The binder covers a patch of the flagellar protein FliJ from Treponema sp. where helical stretches from near the two ends of the chain lie together. Methionine, isoleucine and leucines make the patch hydrophobic, and lysines, an arginine and a histidine add polar sites.

Target sequence: MKKFQFKMQKILDLRKFEQQQAEAELGIANAEVARIQRELDNIAMQKVRTSKANEGQTDFYILTQMERYFVGLDIKKEIFLQKMVQAQMVADEKRAVVLECMKKTKSLEKLRDKHFEAWKKETLRQEEIAVDDVVTAKSHQESS

Starting minibinder, 63 residues in three helices: SNPYTEDDLEMAIEFAEEVVRTGGANPPFARAVSDNARDALEEMAGSDYPELLEKLERLLEQI

Predicted structure:
Amino acid sequence: MKKFQFKMQKILDLRKFEQQQAEAELGIANAEVARIQRELDNIAMQKVRTSKANEGQTDFYILTQMERYFVGLDIKKEIFLQKMVQAQMVADEKRAVVLECMKKTKSLEKLRDKHFEAWKKETLRQEEIAVDDVVTAKSHQESS
Amino acid sequence: SNPYTEDDLEMAIEFAEEVVRTGGANPPFARAVSDNARDALEEMAGSDYPELLEKLERLLEQI
Repeated sequence: MKKFQFKMQKILDLRKFEQQQAEAELGIANAEVARIQRELDNIAMQKVRTSKANEGQTDFYILTQMERYFVGLDIKKEIFLQKMVQAQMVADEKRAVVLECMKKTKSLEKLRDKHFEAWKKETLRQEEIAVDDVVTAKSHQESS
Repeated sequence: SNPYTEDDLEMAIEFAEEVVRTGGANPPFARAVSDNARDALEEMAGSDYPELLEKLERLLEQI
């Protein structure tokens, strides 16, 4: 039985490899976005915990120290918000690269599928012809 | 083995144009494209697509 061979298989394999590399880079970028989001969530949680721990507090000195602590958390929040903007831009860039790689891979896969179906139809037709020729040759042998 | 078609020649030309455009910055891709172009030129010599074959040959010379 003949095997199907796609003329551009090596090029398709390289496109798939490039797509996998781009997907890994996007994964790294997405992980950085997620890390920064966790830092922002931690800041929000620290504010809630500190507020609850001092519920009902009336000591002016303690309340003043709490205000200073919250100012520090807000400064940290602004730093992570700026980092989030940059990390999201990087992730968006990597996602665009993945989409381009996917388009190139899909285009070649569609061409391969088209050629495979054509090859399959032609292989079946050739097998039908070969079977008919064998049947005809056997009939001639048996009649003689 | 499968014969090359007009679609295959057009795609081979597009890949060769990409290699030329990028100056061969991706050596494994440039080699695969060059090998494919060479095979296409050999298998389709004298076919119904002389303009495509001539274009592909010129591009291969630039790779």

However plausible they look, all structures and binding effects here are computed, not measured. Each design is made from the template, meaning the best design so far, and every replacement is in the binder.

## Design 1: position 35

Consider glutamine in place of Asp35, a helix 2 residue with no steady target contact. Predicted binding is far worse, and no reliable pose emerges. The contacts do not explain the loss, and Asp35 stays.

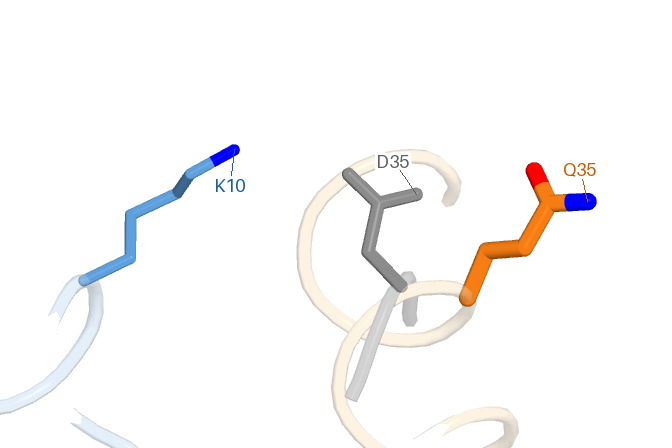
Glutamine (orange) in place of Asp35 (gray), overlaid on the template's pose, with target Lys10 (blue). Dashes in these pictures mark polar contacts in a single prediction; the description keeps to bonds found in a majority of the models.

## Design 2: position 15

Tyrosine goes in place of Phe15, which rests against target Met8, Ile11 and Leu108 from helix 1. Swapped into the template, it boosts predicted binding and is carried forward. Tyr15 keeps the same partners, while binder Asn2 gains target Trp119, binder Phe29 gains target Leu14, and binder Asp7 hydrogen-bonds to target His115. The benefit may come from a subtle resettling of the interface.

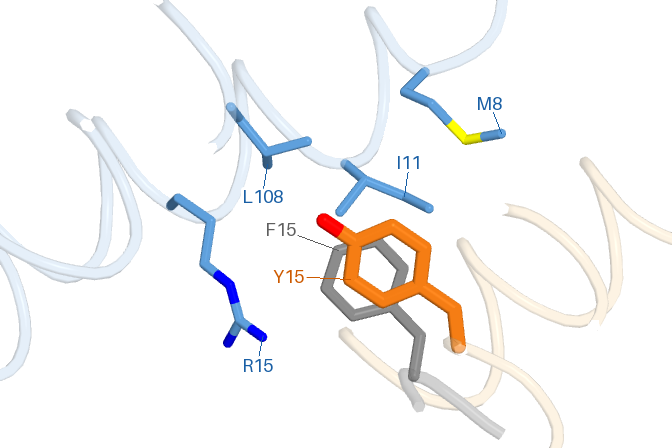
Tyrosine in place of Phe15, with target Met8, Ile11, Arg15 and Leu108.

## Design 3: position 52

This design has lysine in place of Leu52, which lies in helix 3 without lasting target contact. Its predicted affinity falls sharply, and the template stands. The binder cannot be placed with confidence, so any cause is probably indirect.

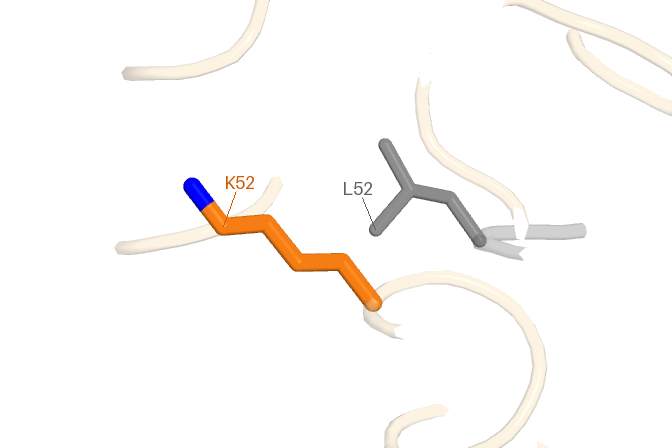
Lysine in place of Leu52, with no target residue near enough to draw.

## Design 4: position 33

Methionine goes in place of Val33, a helix 2 residue that grazes target Ile11. The computed effect on binding is strongly unfavorable, so Val33 remains. No dependable pose results, perhaps because the longer side chain lacks room.

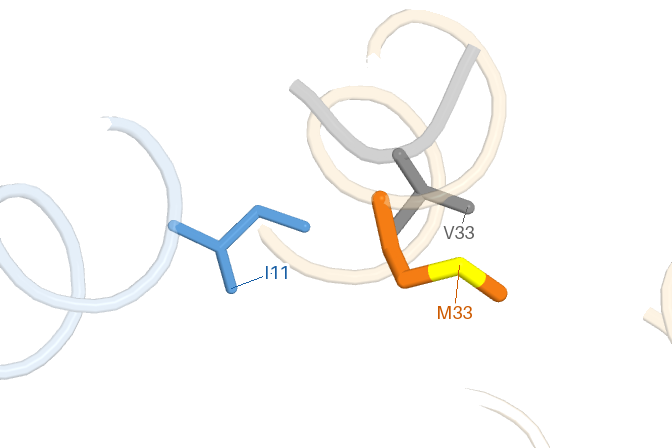
Methionine in place of Val33, with target Ile11.

## Design 5: position 8

Alanine goes in place of Asp8 in helix 1, which leans on target Lys7 and hydrogen-bonds to target His115. Under this replacement, modelled binding is far worse and the pose is uncertain. Alanine's side chain cannot make that hydrogen bond, a likely reason for the loss. Asp8 is kept.

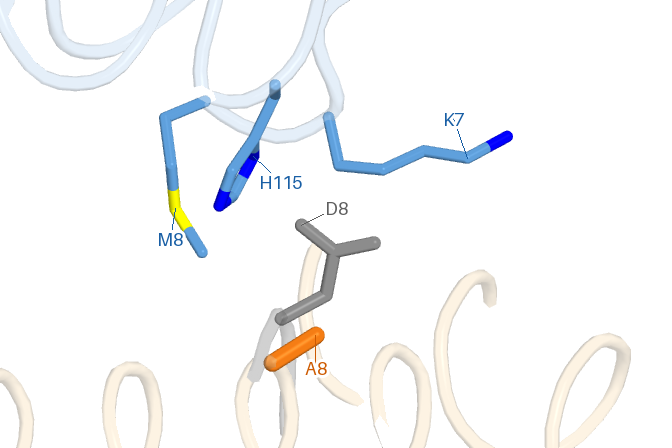
Alanine in place of Asp8, overlaid on the template's pose, with target Lys7, Met8 and His115.

## Design 6: position 15

Consider leucine in place of Tyr15, whose ring meets target Met8, Ile11 and Leu108. Predicted binding improves, and this becomes the template. Leu15 touches only target Ile11. Nearby, binder Met11 gains target Ser107, and binder Asn2 and Asp8 settle against target His115. Asn2 gives up packing with target Gln5 and Trp119, and binder Asp7 loses its bond to His115. A smaller hydrophobic side chain may let helix 1 sit more comfortably.

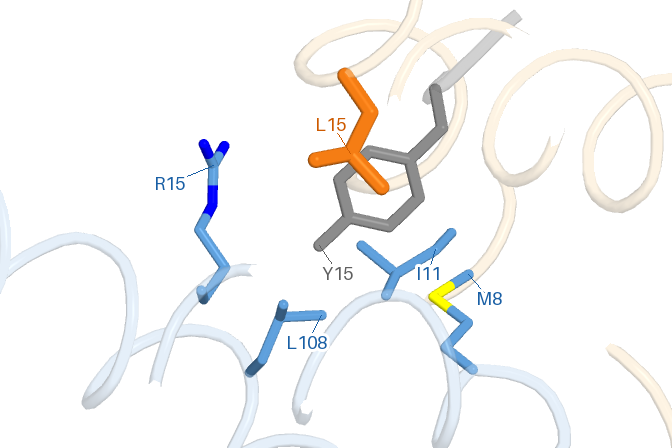
Leucine in place of Tyr15, with target Met8, Ile11, Arg15 and Leu108.

## Design 7: positions 8, 11 and 12

Helix 1 takes proline in place of Asp8, glutamine in place of Met11 and glycine in place of Ala12. Asp8 bonds to target His115, Met11 covers target Met8, Ser107, Leu108 and Leu111, and Ala12 brushes target Met8. Expected affinity drops steeply, and the template is unchanged. No trustworthy pose forms. Proline and glycine may destabilize the helix, and glutamine is polar for this patch, but their effects cannot be separated.

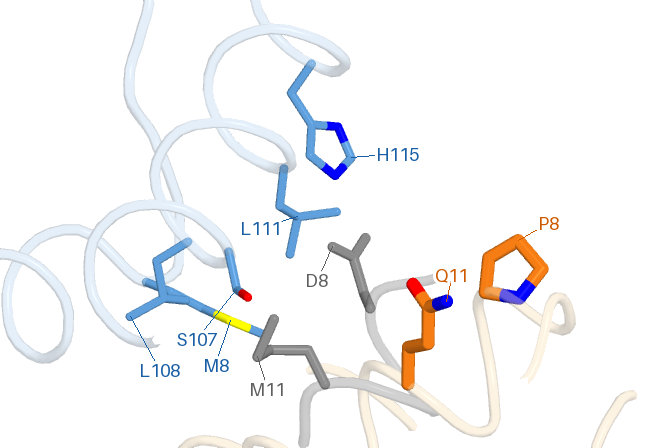
Proline in place of Asp8 and glutamine in place of Met11, overlaid on the template's pose, with target Met8, Ser107, Leu108, Leu111 and His115.

## Design 8: positions 2, 18 and 36

Phenylalanine goes in place of Asn2, and tryptophan in place of both Glu18 and Asn36. Asn2, in the opening loop, hydrogen-bonds to target Gln5, Lys7 and His115. Glu18 in helix 1 forms salt bridges with target Arg15 and Lys104, and Asn36 in helix 2 meets target Met8 and Ile11. The predicted effect on binding is very unfavorable, and none is kept. The pose is unresolved, with lost salt bridges and added bulk both possible causes.

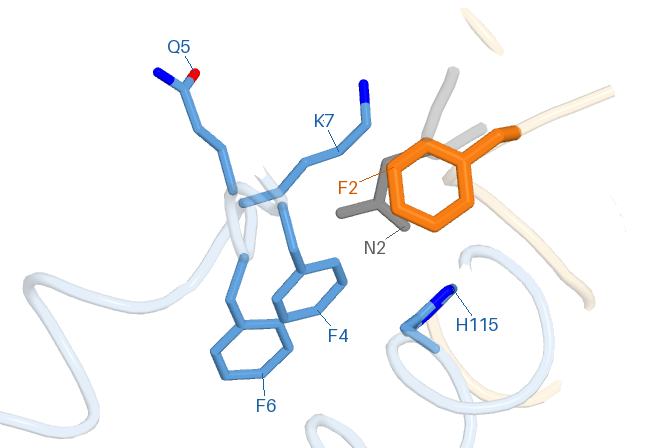
Phenylalanine in place of Asn2, overlaid on the template's pose, with target Phe4, Gln5, Phe6, Lys7 and His115.

## Design 9: positions 4, 11 and 36

Aspartate goes in place of Tyr4, a loop residue lying against target Lys7, and tryptophan in place of Met11 and Asn36, both on the target's hydrophobic patch. Under these replacements, computed binding is much worse, so the template holds. There is no reliable pose. The tryptophans may crowd the interface, though no replacement is tested alone.

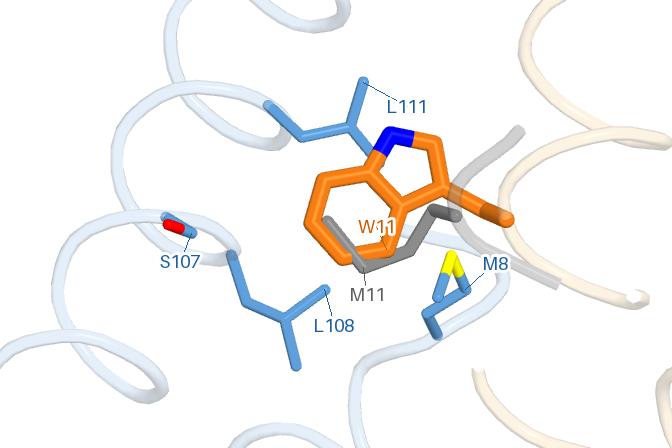
Tryptophan in place of Met11, with target Met8, Ser107, Leu108 and Leu111.

## Design 10: positions 2, 12 and 52

Consider methionine in place of Asn2, leucine in place of Ala12 and lysine in place of Leu52. Asn2 bonds to target Gln5, Lys7 and His115, Ala12 scarcely reaches target Met8, and Leu52 has no steady target partner. Predicted binding improves, and all three enter the template.

Met2 keeps the backbone hydrogen bond to target Lys7 and lies against target Ala118 and Trp119. Leu12 packs against target Met8, while Lys52 stays off the interface. Binder Val33 now rests on target Ile11, and binder Asn36 bonds to the backbone of target Lys7. Added hydrophobic contact plausibly helps, though no single replacement can be credited. Lys52 fares badly alone in design 3, so its effect is either outweighed or dependent on context.

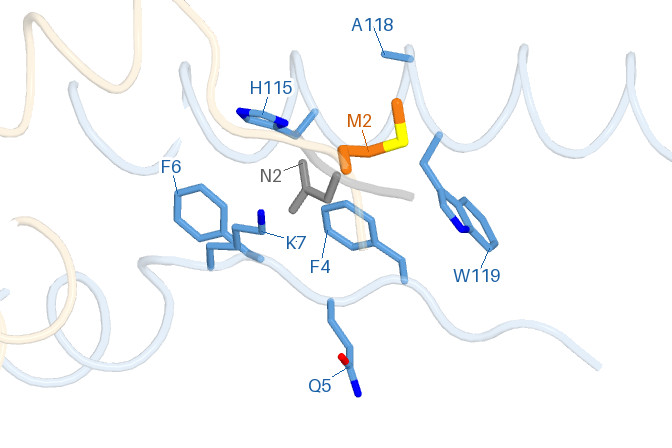
Methionine in place of Asn2, with target residues including Gln5, Lys7, His115, Ala118 and Trp119.

## Design 11: position 61

Alanine goes in place of Glu61, a helix 3 residue off the interface. Swapped into the template, it hardly alters predicted binding and is not adopted. Alanine makes no steady target contact either, which probably explains the indifference.

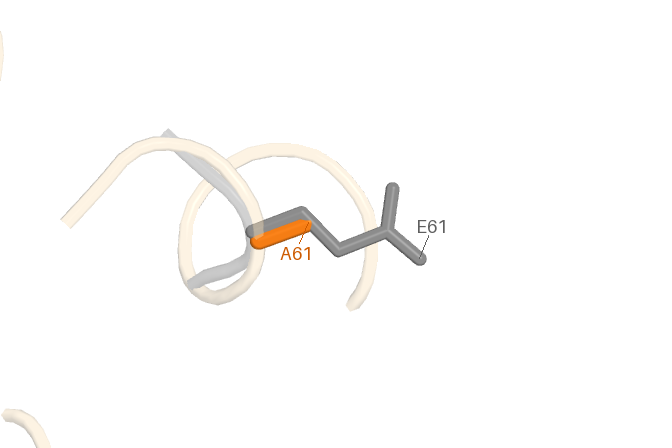
Alanine in place of Glu61, with no target residue near enough to draw.

## Design 12: positions 4, 12 and 18

Glutamine goes in place of Tyr4 and Leu12, which touch target Lys7 and Met8 respectively, and arginine in place of Glu18, the partner of target Arg15 and Lys104. Modelled affinity decreases greatly, and the template stays. No convincing pose appears. Arginine would face two positive charges and the glutamines may weaken packing, so the cause could be shared.

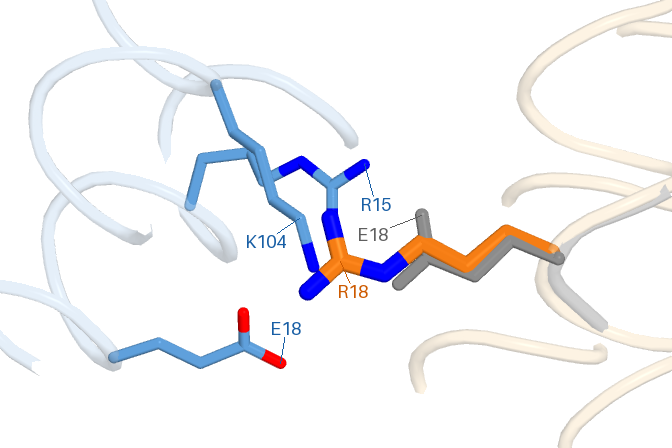
Arginine in place of binder Glu18, overlaid on the template's pose, with the target's Arg15, Glu18 and Lys104.

## Design 13: position 3

Phenylalanine goes in place of Pro3, a loop residue that skims target Lys7 and His115. The expected effect on binding is essentially null, and Pro3 remains. The ring makes the same faint contacts, apparently adding little, while binder Met2 slips off target Ala118 and Trp119.

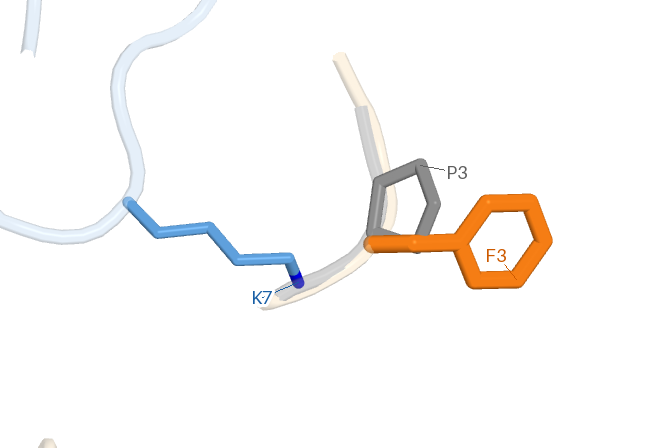
Phenylalanine in place of Pro3, with target Lys7.

## Design 14: position 2

Glycine goes in place of Met2, which meets target Ala118 and Trp119 and bonds through its backbone to target Lys7. Under this replacement, predicted binding is about the same, and the template keeps Met2. Gly2 retains only the backbone bond, while binder Ser1 gains packing with target Phe4 and hydrogen bonds to target Gln5. Either these compensate or the methionine side chain contributes little.

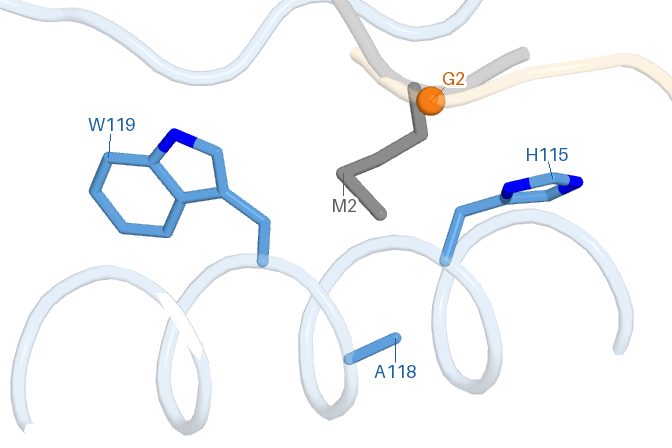
Glycine in place of Met2, with target His115, Ala118 and Trp119.

## Design 15: positions 7, 8 and 12

Helix 1 takes leucine in place of Asp7, asparagine in place of Asp8 and tyrosine in place of Leu12. Asp7 forms a salt bridge with target Lys114, Asp8 bonds to target His115, and both Asp8 and Leu12 touch target Met8. With these replacements, computed binding is worse, and none is retained.

The binder adopts a different pose. Leu7 meets target Tyr69, Asn8 hydrogen-bonds to the target backbone at Gln65 and Tyr69, and Tyr12 does so at Arg68 and Gly72. Losing two negative charges and adding a bulky ring may together disfavor the original site.

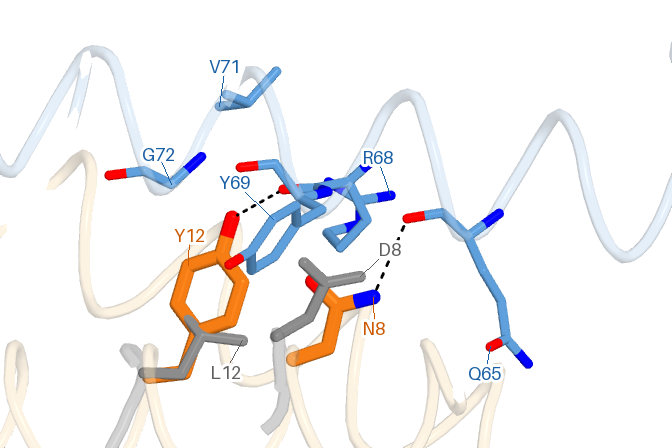
Asparagine in place of Asp8 and tyrosine in place of Leu12, with the template overlaid on the new pose beside target Gln65, Arg68, Tyr69, Val71 and Gly72.

## Design 16: position 1

Consider threonine in place of Ser1, which lightly touches target Gln5 and Lys7 from the tip of the chain. Predicted binding barely moves, and Ser1 stays. Thr1 rests against target Gln5, a contact probably too peripheral to matter.

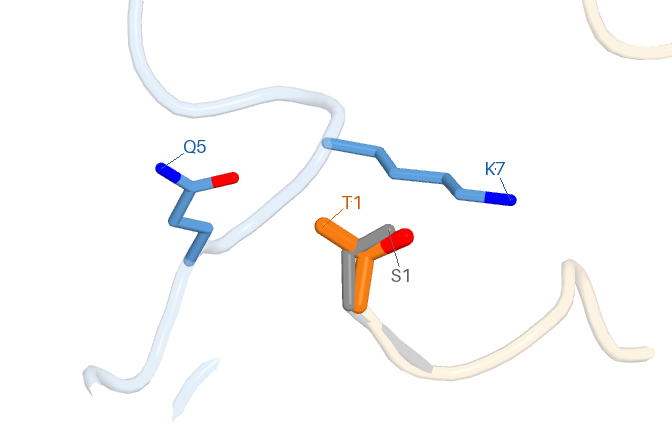
Threonine in place of Ser1, with target Gln5 and Lys7.

## What the predictions favor

The best overall is design 10, predicted to bind far better than the start and with a confidently modelled interface. It carries Met2, Leu12, Leu15 and Lys52.

Final sequence: SMPYTEDDLEMLIELAEEVVRTGGANPPFARAVSDNARDALEEMAGSDYPEKLEKLERLLEQI

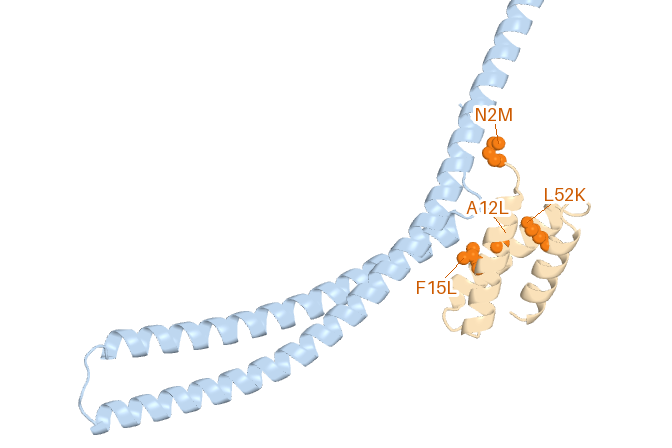
The final complex, with the target pale blue, the binder pale orange and side chains that differ from the start as orange spheres.

The predictions favor medium-sized hydrophobic side chains along helix 1: Met11 against target Leu108 and Leu111, Leu12 against target Met8, and Leu15 against target Ile11. At position 15, leucine outranks both aromatics tried. From helix 2, Phe29, a compact Val33 and Asn36 complete the cover around target Ile11.

Around this core, the favored designs pair acids with the target's basic residues: Asp7 with target Lys114, Asp8 with target His115, Glu18 with target Arg15 and Lys104, and Glu43 with target Lys7. Of these, only Asp8 is tested alone. Positions 1 to 3 and 61 tolerate the single replacements tried.

The predictions argue against alanine at 8, methionine at 33 and, for unclear reasons, glutamine at 35 or lysine at 52 on its own. Judging only from combined replacements, they also disfavor helix breakers in helix 1, polar residues at 11 and 12, tryptophan at 11, 18 or 36, and a positive charge at 18.